Nanobody mutations at the surface of TusA

The target is TusA, a small sulfurtransferase from Pseudomonadota. Its binding site is mostly helical, with a short stretch of loop, and mixes nonpolar, polar and charged side chains.

Target sequence: MNIDKELDARGLSCPLPILRTKKILSDMTSGQLLKVVATDSGAPKDMQAFANQTGHELVNHSEANGEYTFVFKKK

Starting nanobody sequence: QLQLVESGGGLVQAGGSLRLSCTASGSTDIMGWFRQGPGKEREFVAVIDSGIMWTYYVDSVKGRFTISRDNAKNTLYLQMNSLKSEDTAVYYCAAPDDERGDFRYWGKGTRVTVSS

Computed backbone of the complex, before any changes:
Amino acid sequence: MNIDKELDARGLSCPLPILRTKKILSDMTSGQLLKVVATDSGAPKDMQAFANQTGHELVNHSEANGEYTFVFKKK
Amino acid sequence: QLQLVESGGGLVQAGGSLRLSCTASGSTDIMGWFRQGPGKEREFVAVIDSGIMWTYYVDSVKGRFTISRDNAKNTLYLQMNSLKSEDTAVYYCAAPDDERGDFRYWGKGTRVTVSS
Repeated sequence: MNIDKELDARGLSCPLPILRTKKILSDMTSGQLLKVVATDSGAPKDMQAFANQTGHELVNHSEANGEYTFVFKKK
Repeated sequence: QLQLVESGGGLVQAGGSLRLSCTASGSTDIMGWFRQGPGKEREFVAVIDSGIMWTYYVDSVKGRFTISRDNAKNTLYLQMNSLKSEDTAVYYCAAPDDERGDFRYWGKGTRVTVSS
């Protein structure tokens, strides 16, 4: 999986991880992948809702060691 | 520089309602409300992206507060219903800068006091 851009959102609280994700995706080309790492416990719910509302695909997400990793595909 | 001016704060009894306003000096799609209670850290309340009509709220105000915006007037609103004493705080209007998504612009705040 070739990641085109990464966002380190660790230590950021709602709503910053979503807002930064939205901003980076807005500058990306359709089909490109963005990896986001966050620590806010609400991030999984927030990121899924964001994907549903915008049409970007949440390709996968994982959780390990208090960190949540999300991969978005720009629509 | 984007300037934000809040108004509408005041003293209200528990169970009551208030509507806060924030006038922005320029156009921005994303605006939000934060609050700082006595002896507490500033906390997120609500945010709106008026370009896609997306809203998001902290759980403690969900169902009681409604964020909205009048784009023609560059004015953000927060309708606060069913107010509780724990809603007592200075409420701040905020907006991110265009390029990073961080909240960089802040108003001076408007005080809300909820009495029992």

All structures and binding effects here are computed predictions, not measurements. Each candidate is made from and compared with the parent, the best design so far. Numbering runs sequentially along each chain, and residues are the nanobody's unless assigned to the target, TusA.

Q: True or false: lysine in place of Tyr56 would boost affinity for the target.

A: False; predicted affinity stays level. Tyr56 rests against the target's Asp46 and hydrogen-bonds to it. Lysine forms a salt bridge there instead and also meets the target's Cys14, apparently an even trade. Tyr56 stays.

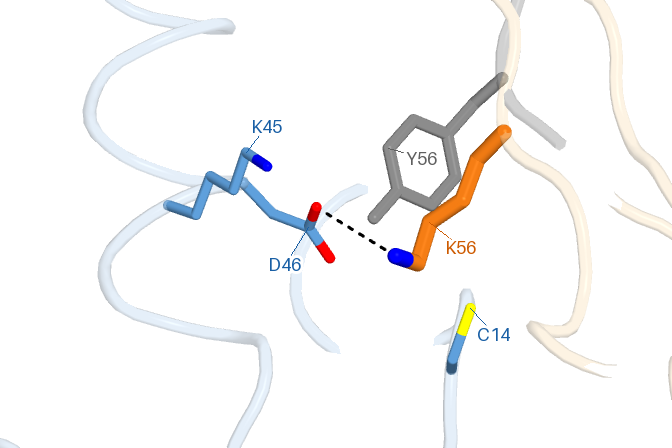
Lysine in place of Tyr56, with the old side chain gray, the new one orange, and the target's Cys14, Lys45 and Asp46 blue. Only one of the repeated predictions is pictured each time, with dashes for its possible hydrogen bonds; the description keeps to bonds found in a majority of the models.

Q: How would aspartate in place of Tyr56 change engagement with the target?

A: It leaves predicted engagement about unchanged. The hydrogen bond to the target's Asp46 gives way to two neighboring negative charges, and Trp54 loses contact with the target's Leu19. Both look unfavorable, so the contacts do not explain this tolerance.

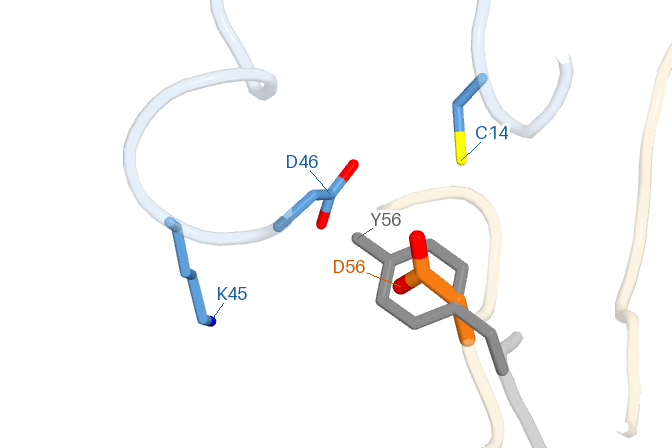
Aspartate in place of Tyr56, with the target's Cys14, Lys45 and Asp46.

Q: Should I expect arginine in place of Asp49, with asparagine in place of Asp102, to boost binding?

A: No, expect no real change. Asp49 forms a salt bridge with the target's Lys22, which arginine only grazes. At 102, a salt bridge to the target's Arg20 becomes a hydrogen bond. These charge pairs seem dispensable, perhaps because water competes for them.

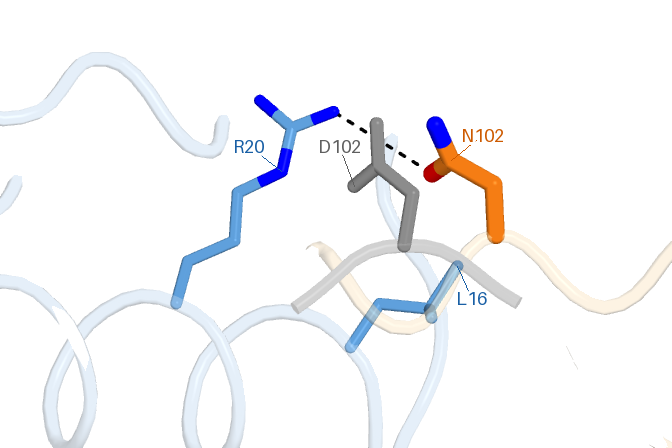
Asparagine in place of Asp102, with the target's Leu16 and Arg20.

Q: How do phenylalanine in place of Trp54 and histidine in place of Gly101 rate for binding?

A: Beneficial, most likely. Trp54 lies against TusA's Ile18, Leu19 and Gln53, hydrogen-bonding to the last. Phenylalanine keeps the first two and adds TusA's Lys22 and Phe50, while the backbone of Thr55 takes over the hydrogen bond. Histidine, like glycine, makes only glancing contact. Tyr56 also gains TusA's Ala49, and the Arg100 backbone bonds to TusA's Arg20. The smaller ring at 54 may fit this largely nonpolar patch better, though neither mutation is tested alone. Both enter the new parent.

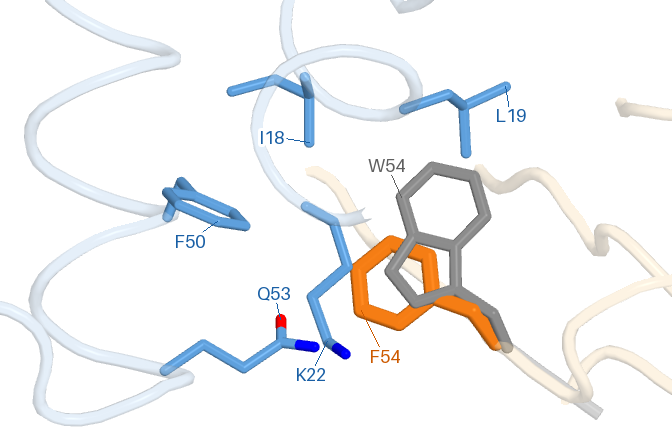
Phenylalanine in place of Trp54, the old binder overlaid on the new pose, with the target's Ile18, Leu19, Lys22, Phe50 and Gln53.

Q: True or false: threonine in place of Ile30, serine in place of Asp49 and aspartate in place of Met53 would together boost affinity.

A: False; computed affinity stays level. Threonine meets the target's Leu19 as isoleucine does. Neither Asp49 nor Met53 has a steady partner in this parent; serine hydrogen-bonds to the target's Lys22, and Asp53 brushes its Gln53. Asp102 regains its salt bridge, but Val47 leaves the target's Pro15, so gains and losses may cancel. The parent stands.

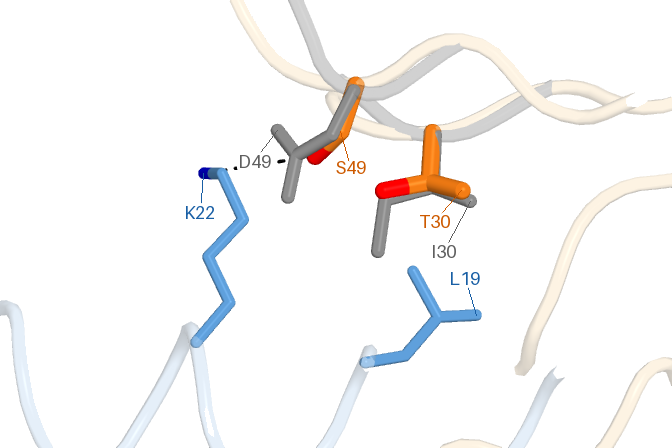
Serine in place of Asp49 and threonine in place of Ile30, old binder overlaid, with the target's Leu19 and Lys22.

Q: How would threonine in place of Ile30, serine in place of Asp49 and glycine in place of His101 change engagement?

A: Modelled engagement is about the same, and none is kept. Threonine holds the contact with TusA's Leu19, while serine and glycine only skim the surface. Asp29 and Asp102 gain salt bridges to TusA's Lys22 and Arg20, and Val47 again leaves its Pro15. The histidine appears unnecessary.

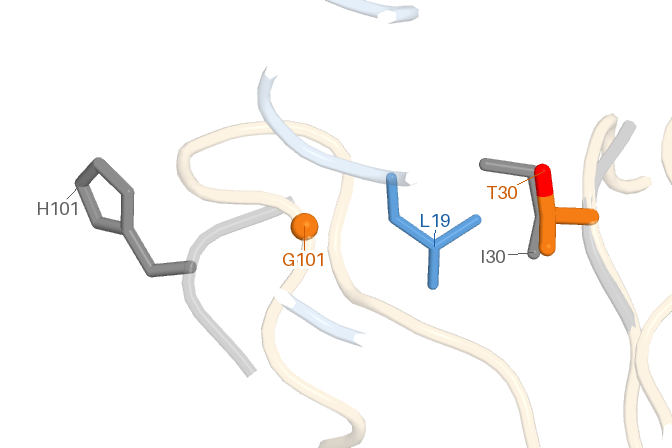
Glycine in place of His101 and threonine in place of Ile30, old binder overlaid, with the target's Leu19.

Q: Should I expect a boost from serine in place of Asp49, phenylalanine in place of Pro96 and glycine in place of His101?

A: Yes, a large boost is predicted. Pro96 scarcely reaches the target's Leu16, whereas phenylalanine settles against both its Leu16 and Leu19. Gly101 replaces Arg100 in making a backbone hydrogen bond to the target's Arg20, Ser49 grazes its Lys22, and Asp98 gains its Lys23. Covering two leucines with a nonpolar ring is a plausible cause, since the other two mutations also appear in the previous, neutral candidate, but Phe96 is never isolated. All three carry forward.

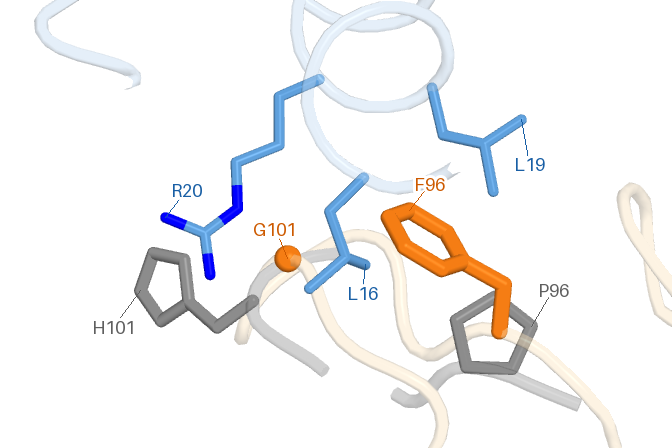
Glycine in place of His101 and phenylalanine in place of Pro96, old binder overlaid, with the target's Leu16, Leu19 and Arg20.

Q: How does asparagine in place of Phe54 rate for binding?

A: Harmful, by prediction. Phenylalanine nestles against TusA's Ile18, Phe50 and Gln53, while asparagine finds no lasting partner. Thr55 loses its backbone hydrogen bond too, and new bonds from Ser49 and Ser50 to TusA's Lys22 do not compensate. A short polar side chain probably leaves the nonpolar patch uncovered.

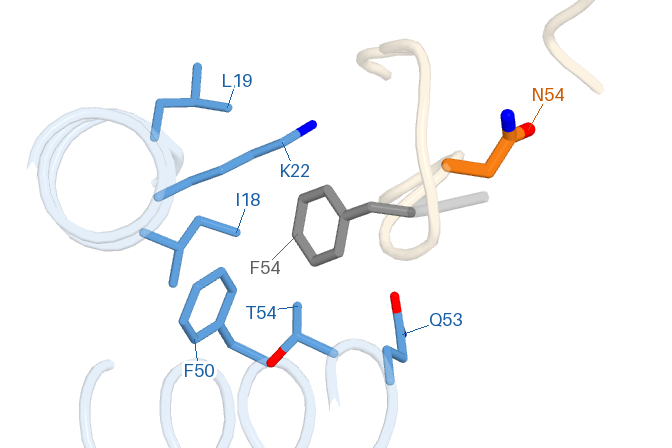
Asparagine in place of Phe54, with the target's Ile18, Phe50, Gln53 and neighbors.

Q: True or false: asparagine in place of Ser49 would boost affinity.

A: False; expected affinity stays level. Either side chain just brushes the target's Lys22, which suggests that little depends on this choice. Phe54 shifts from the target's Ile18 to its Leu19, and Tyr56 leaves its Cys14, with no evident net cost.

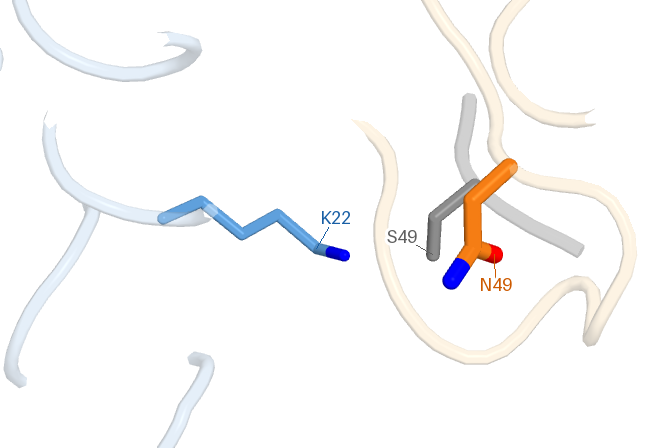
Asparagine in place of Ser49, with the target's Lys22.

Q: How would leucine in place of Phe54 change engagement?

A: It leaves computed engagement essentially unchanged. Leucine retains TusA's Phe50 while giving up its Ile18 and Gln53. Since the similarly sized asparagine fares worse, nonpolar character seems to matter more here than an aromatic ring. The parent keeps Phe54.

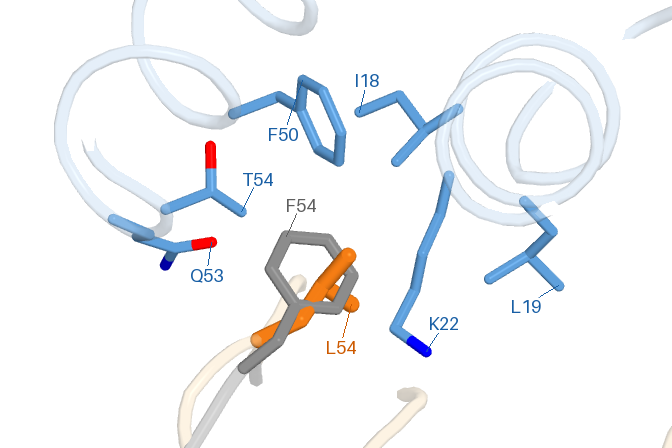
Leucine in place of Phe54, with the target's Ile18, Phe50, Gln53 and neighbors.

Q: Should I expect threonine in place of Ile30, on its own, to boost binding?

A: Yes, a boost is predicted, and this candidate becomes the parent. Both side chains lean on the target's Leu19, and the only added contact is between Ile52 and the target's Thr54. The smaller residue may let the binder settle closer, but the contacts explain little. The two earlier combinations containing Thr30 are neutral, so its benefit seems to depend on context.

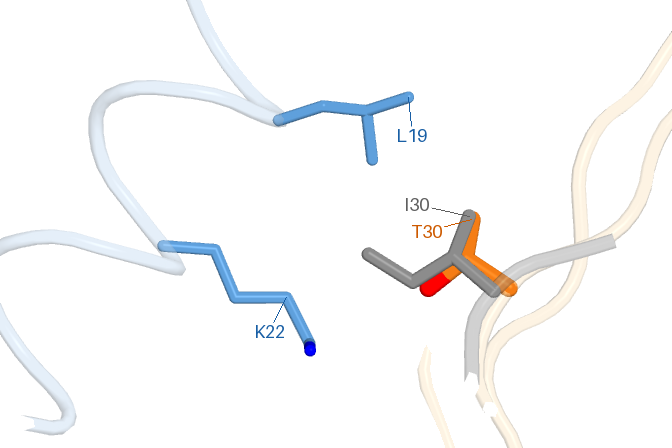
Threonine in place of Ile30, with the target's Leu19 and Lys22.

Q: How do arginine in place of Phe54, lysine in place of Gly101 and tyrosine in place of Asp102 rate for binding?

A: Very harmful, by prediction. In the parent, Phe54 covers the patch around TusA's Phe50, Gly101 bonds to its Arg20, and Asp102 makes only faint contact. The candidate cannot be placed reliably on the target, so its contacts are unknown. Added positive charge may suit a helix bearing arginine and lysines poorly, but no single mutation can be blamed.

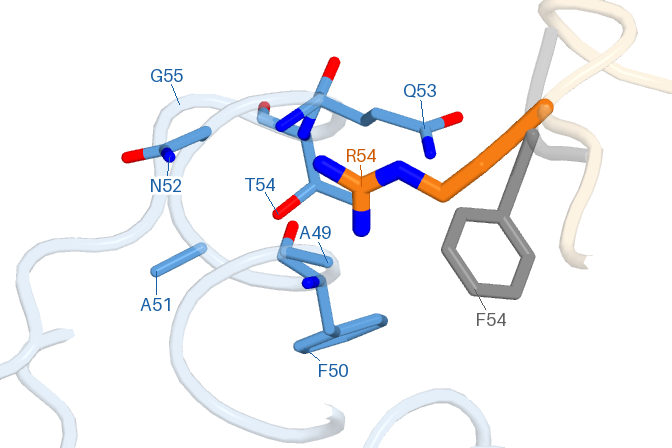
Arginine in place of Phe54, overlaid on the parent's pose, with the target's Ala49 through Gly55.

Q: True or false: glutamine in place of Val47, phenylalanine in place of Tyr56 and alanine in place of Gly101 would boost affinity.

A: False; predicted affinity goes down. Valine sits against the target's Leu19, which glutamine hardly reaches. Phe56, lacking the hydroxyl, loses the hydrogen bond to the target's Asp46 and also contact with its Ala49. Alanine keeps the backbone bond to the target's Arg20 and rests against it, but Phe103 leaves the target's Leu16. Thinner cover on the leucines may contribute to the decline.

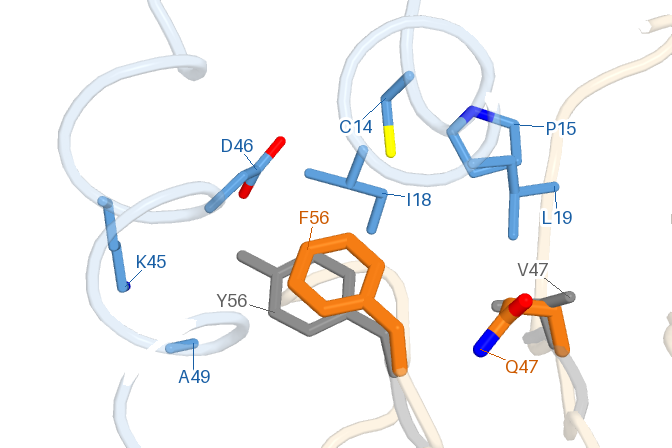
Phenylalanine in place of Tyr56 and glutamine in place of Val47, with the target's Leu19, Asp46, Ala49 and neighbors.

Q: How would tyrosine in place of Ser49, glutamate in place of Phe54 and tyrosine in place of Phe96 change engagement?

A: They greatly weaken modelled engagement. Tyr49 keeps serine's contact with TusA's Lys22 and adds its Leu19, and Tyr96 still covers both leucines. Glutamate, however, abandons TusA's Ile18 and Phe50, and Asp29 loses its salt bridge. A poor fit for charge at 54 would agree with the asparagine result there, though the tyrosines may share the cost.

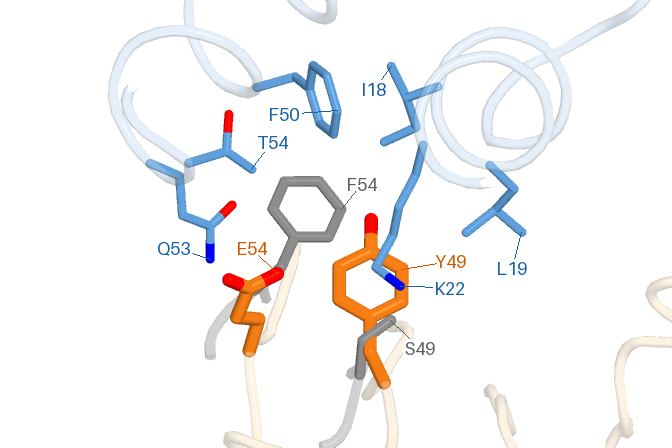
Glutamate in place of Phe54 and tyrosine in place of Ser49, with the target's Ile18, Leu19, Lys22, Phe50 and neighbors.

Q: Should I expect tyrosine in place of Thr30 to boost binding?

A: No, expect a decline. Tyrosine keeps threonine's contact with the target's Leu19 and extends to its Lys22. Asp29 loses its salt bridge to that lysine, and Ile52 parts from the target's Thr54. The bulky ring may disrupt more than it adds.

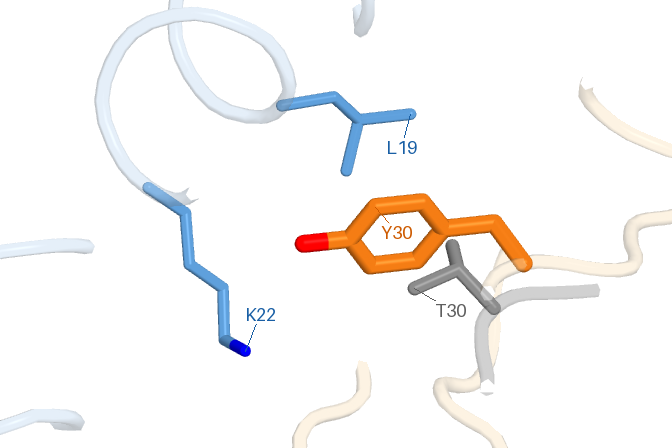
Tyrosine in place of Thr30, with the target's Leu19 and Lys22.

Q: How do lysine in place of Tyr56, glycine in place of Asp102 and tryptophan in place of Phe103 rate for binding?

A: Very harmful, according to the prediction. Lysine forms a salt bridge with TusA's Asp46 but lacks tyrosine's contacts with its Ile18 and Ala49. Position 102 stays peripheral. Phe103 spans TusA's Pro15, Leu16 and Leu19, while tryptophan reaches only the last. Lost nonpolar contact is a plausible cause. Lys56 is neutral in the starting design, but tyrosine has more partners in this parent, so its share is uncertain.

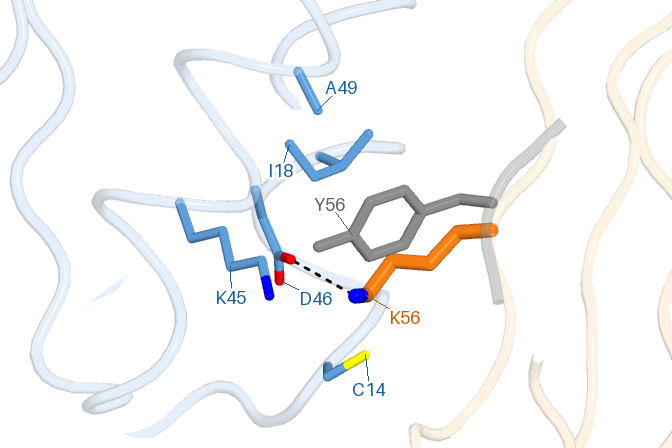
Lysine in place of Tyr56, with the target's Cys14, Ile18, Lys45, Asp46 and Ala49.

Q: True or false: methionine in place of Thr28, aspartate in place of Phe96 and arginine in place of Gly101 would boost affinity.

A: False; computed affinity falls sharply. Neither residue at 28 makes steady contact. Asp96 trades the ring's cover of the target's Leu16 and Leu19 for a salt bridge with its Arg20. Arg101 gives up glycine's bond to that arginine, instead bonding to the backbone of the target's Arg10 and touching its Leu12. The new polar links probably cannot repay uncovering the leucines, although the mutations are not separated.

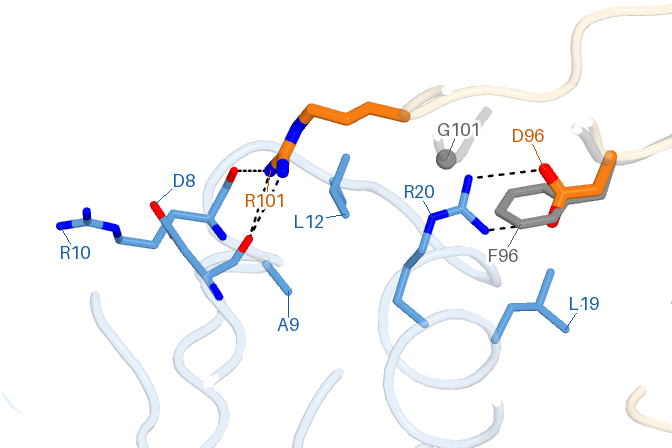
Arginine in place of Gly101 and aspartate in place of Phe96, old binder overlaid, with the target's Arg10, Leu12, Leu19, Arg20 and neighbors.

The best design overall differs from the start by Thr30, Ser49, Phe54 and Phe96. It is predicted to bind far better, and its interface is modelled with confidence.

Final sequence: QLQLVESGGGLVQAGGSLRLSCTASGSTDTMGWFRQGPGKEREFVAVISSGIMFTYYVDSVKGRFTISRDNAKNTLYLQMNSLKSEDTAVYYCAAFDDERGDFRYWGKGTRVTVSS

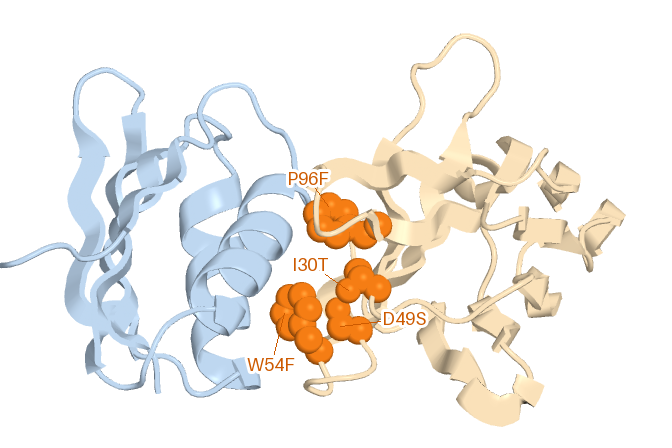
The final complex, with the target pale blue, the binder pale orange, and side chains that differ from the start as orange spheres.

The predictions favor a binder that covers TusA's nonpolar surface: phenylalanines at 96 and 103 over its Leu16 and Leu19, Val47 beside them, and phenylalanine or leucine at 54 against its Phe50. In that setting, small threonine at 30 does better than isoleucine or tyrosine. Tyr56 and the Gly101 backbone supply hydrogen bonds to TusA's Asp46 and Arg20, though both positions tolerate some change, as does 49.

The predictions disfavor polar or charged residues at 54, a bulky ring at 30, and combinations that uncover the target's leucines, even when a salt bridge is gained. The preferences at 30 and 54 have support from single mutations, while those at 47, 96 and 103 are inferred from combinations.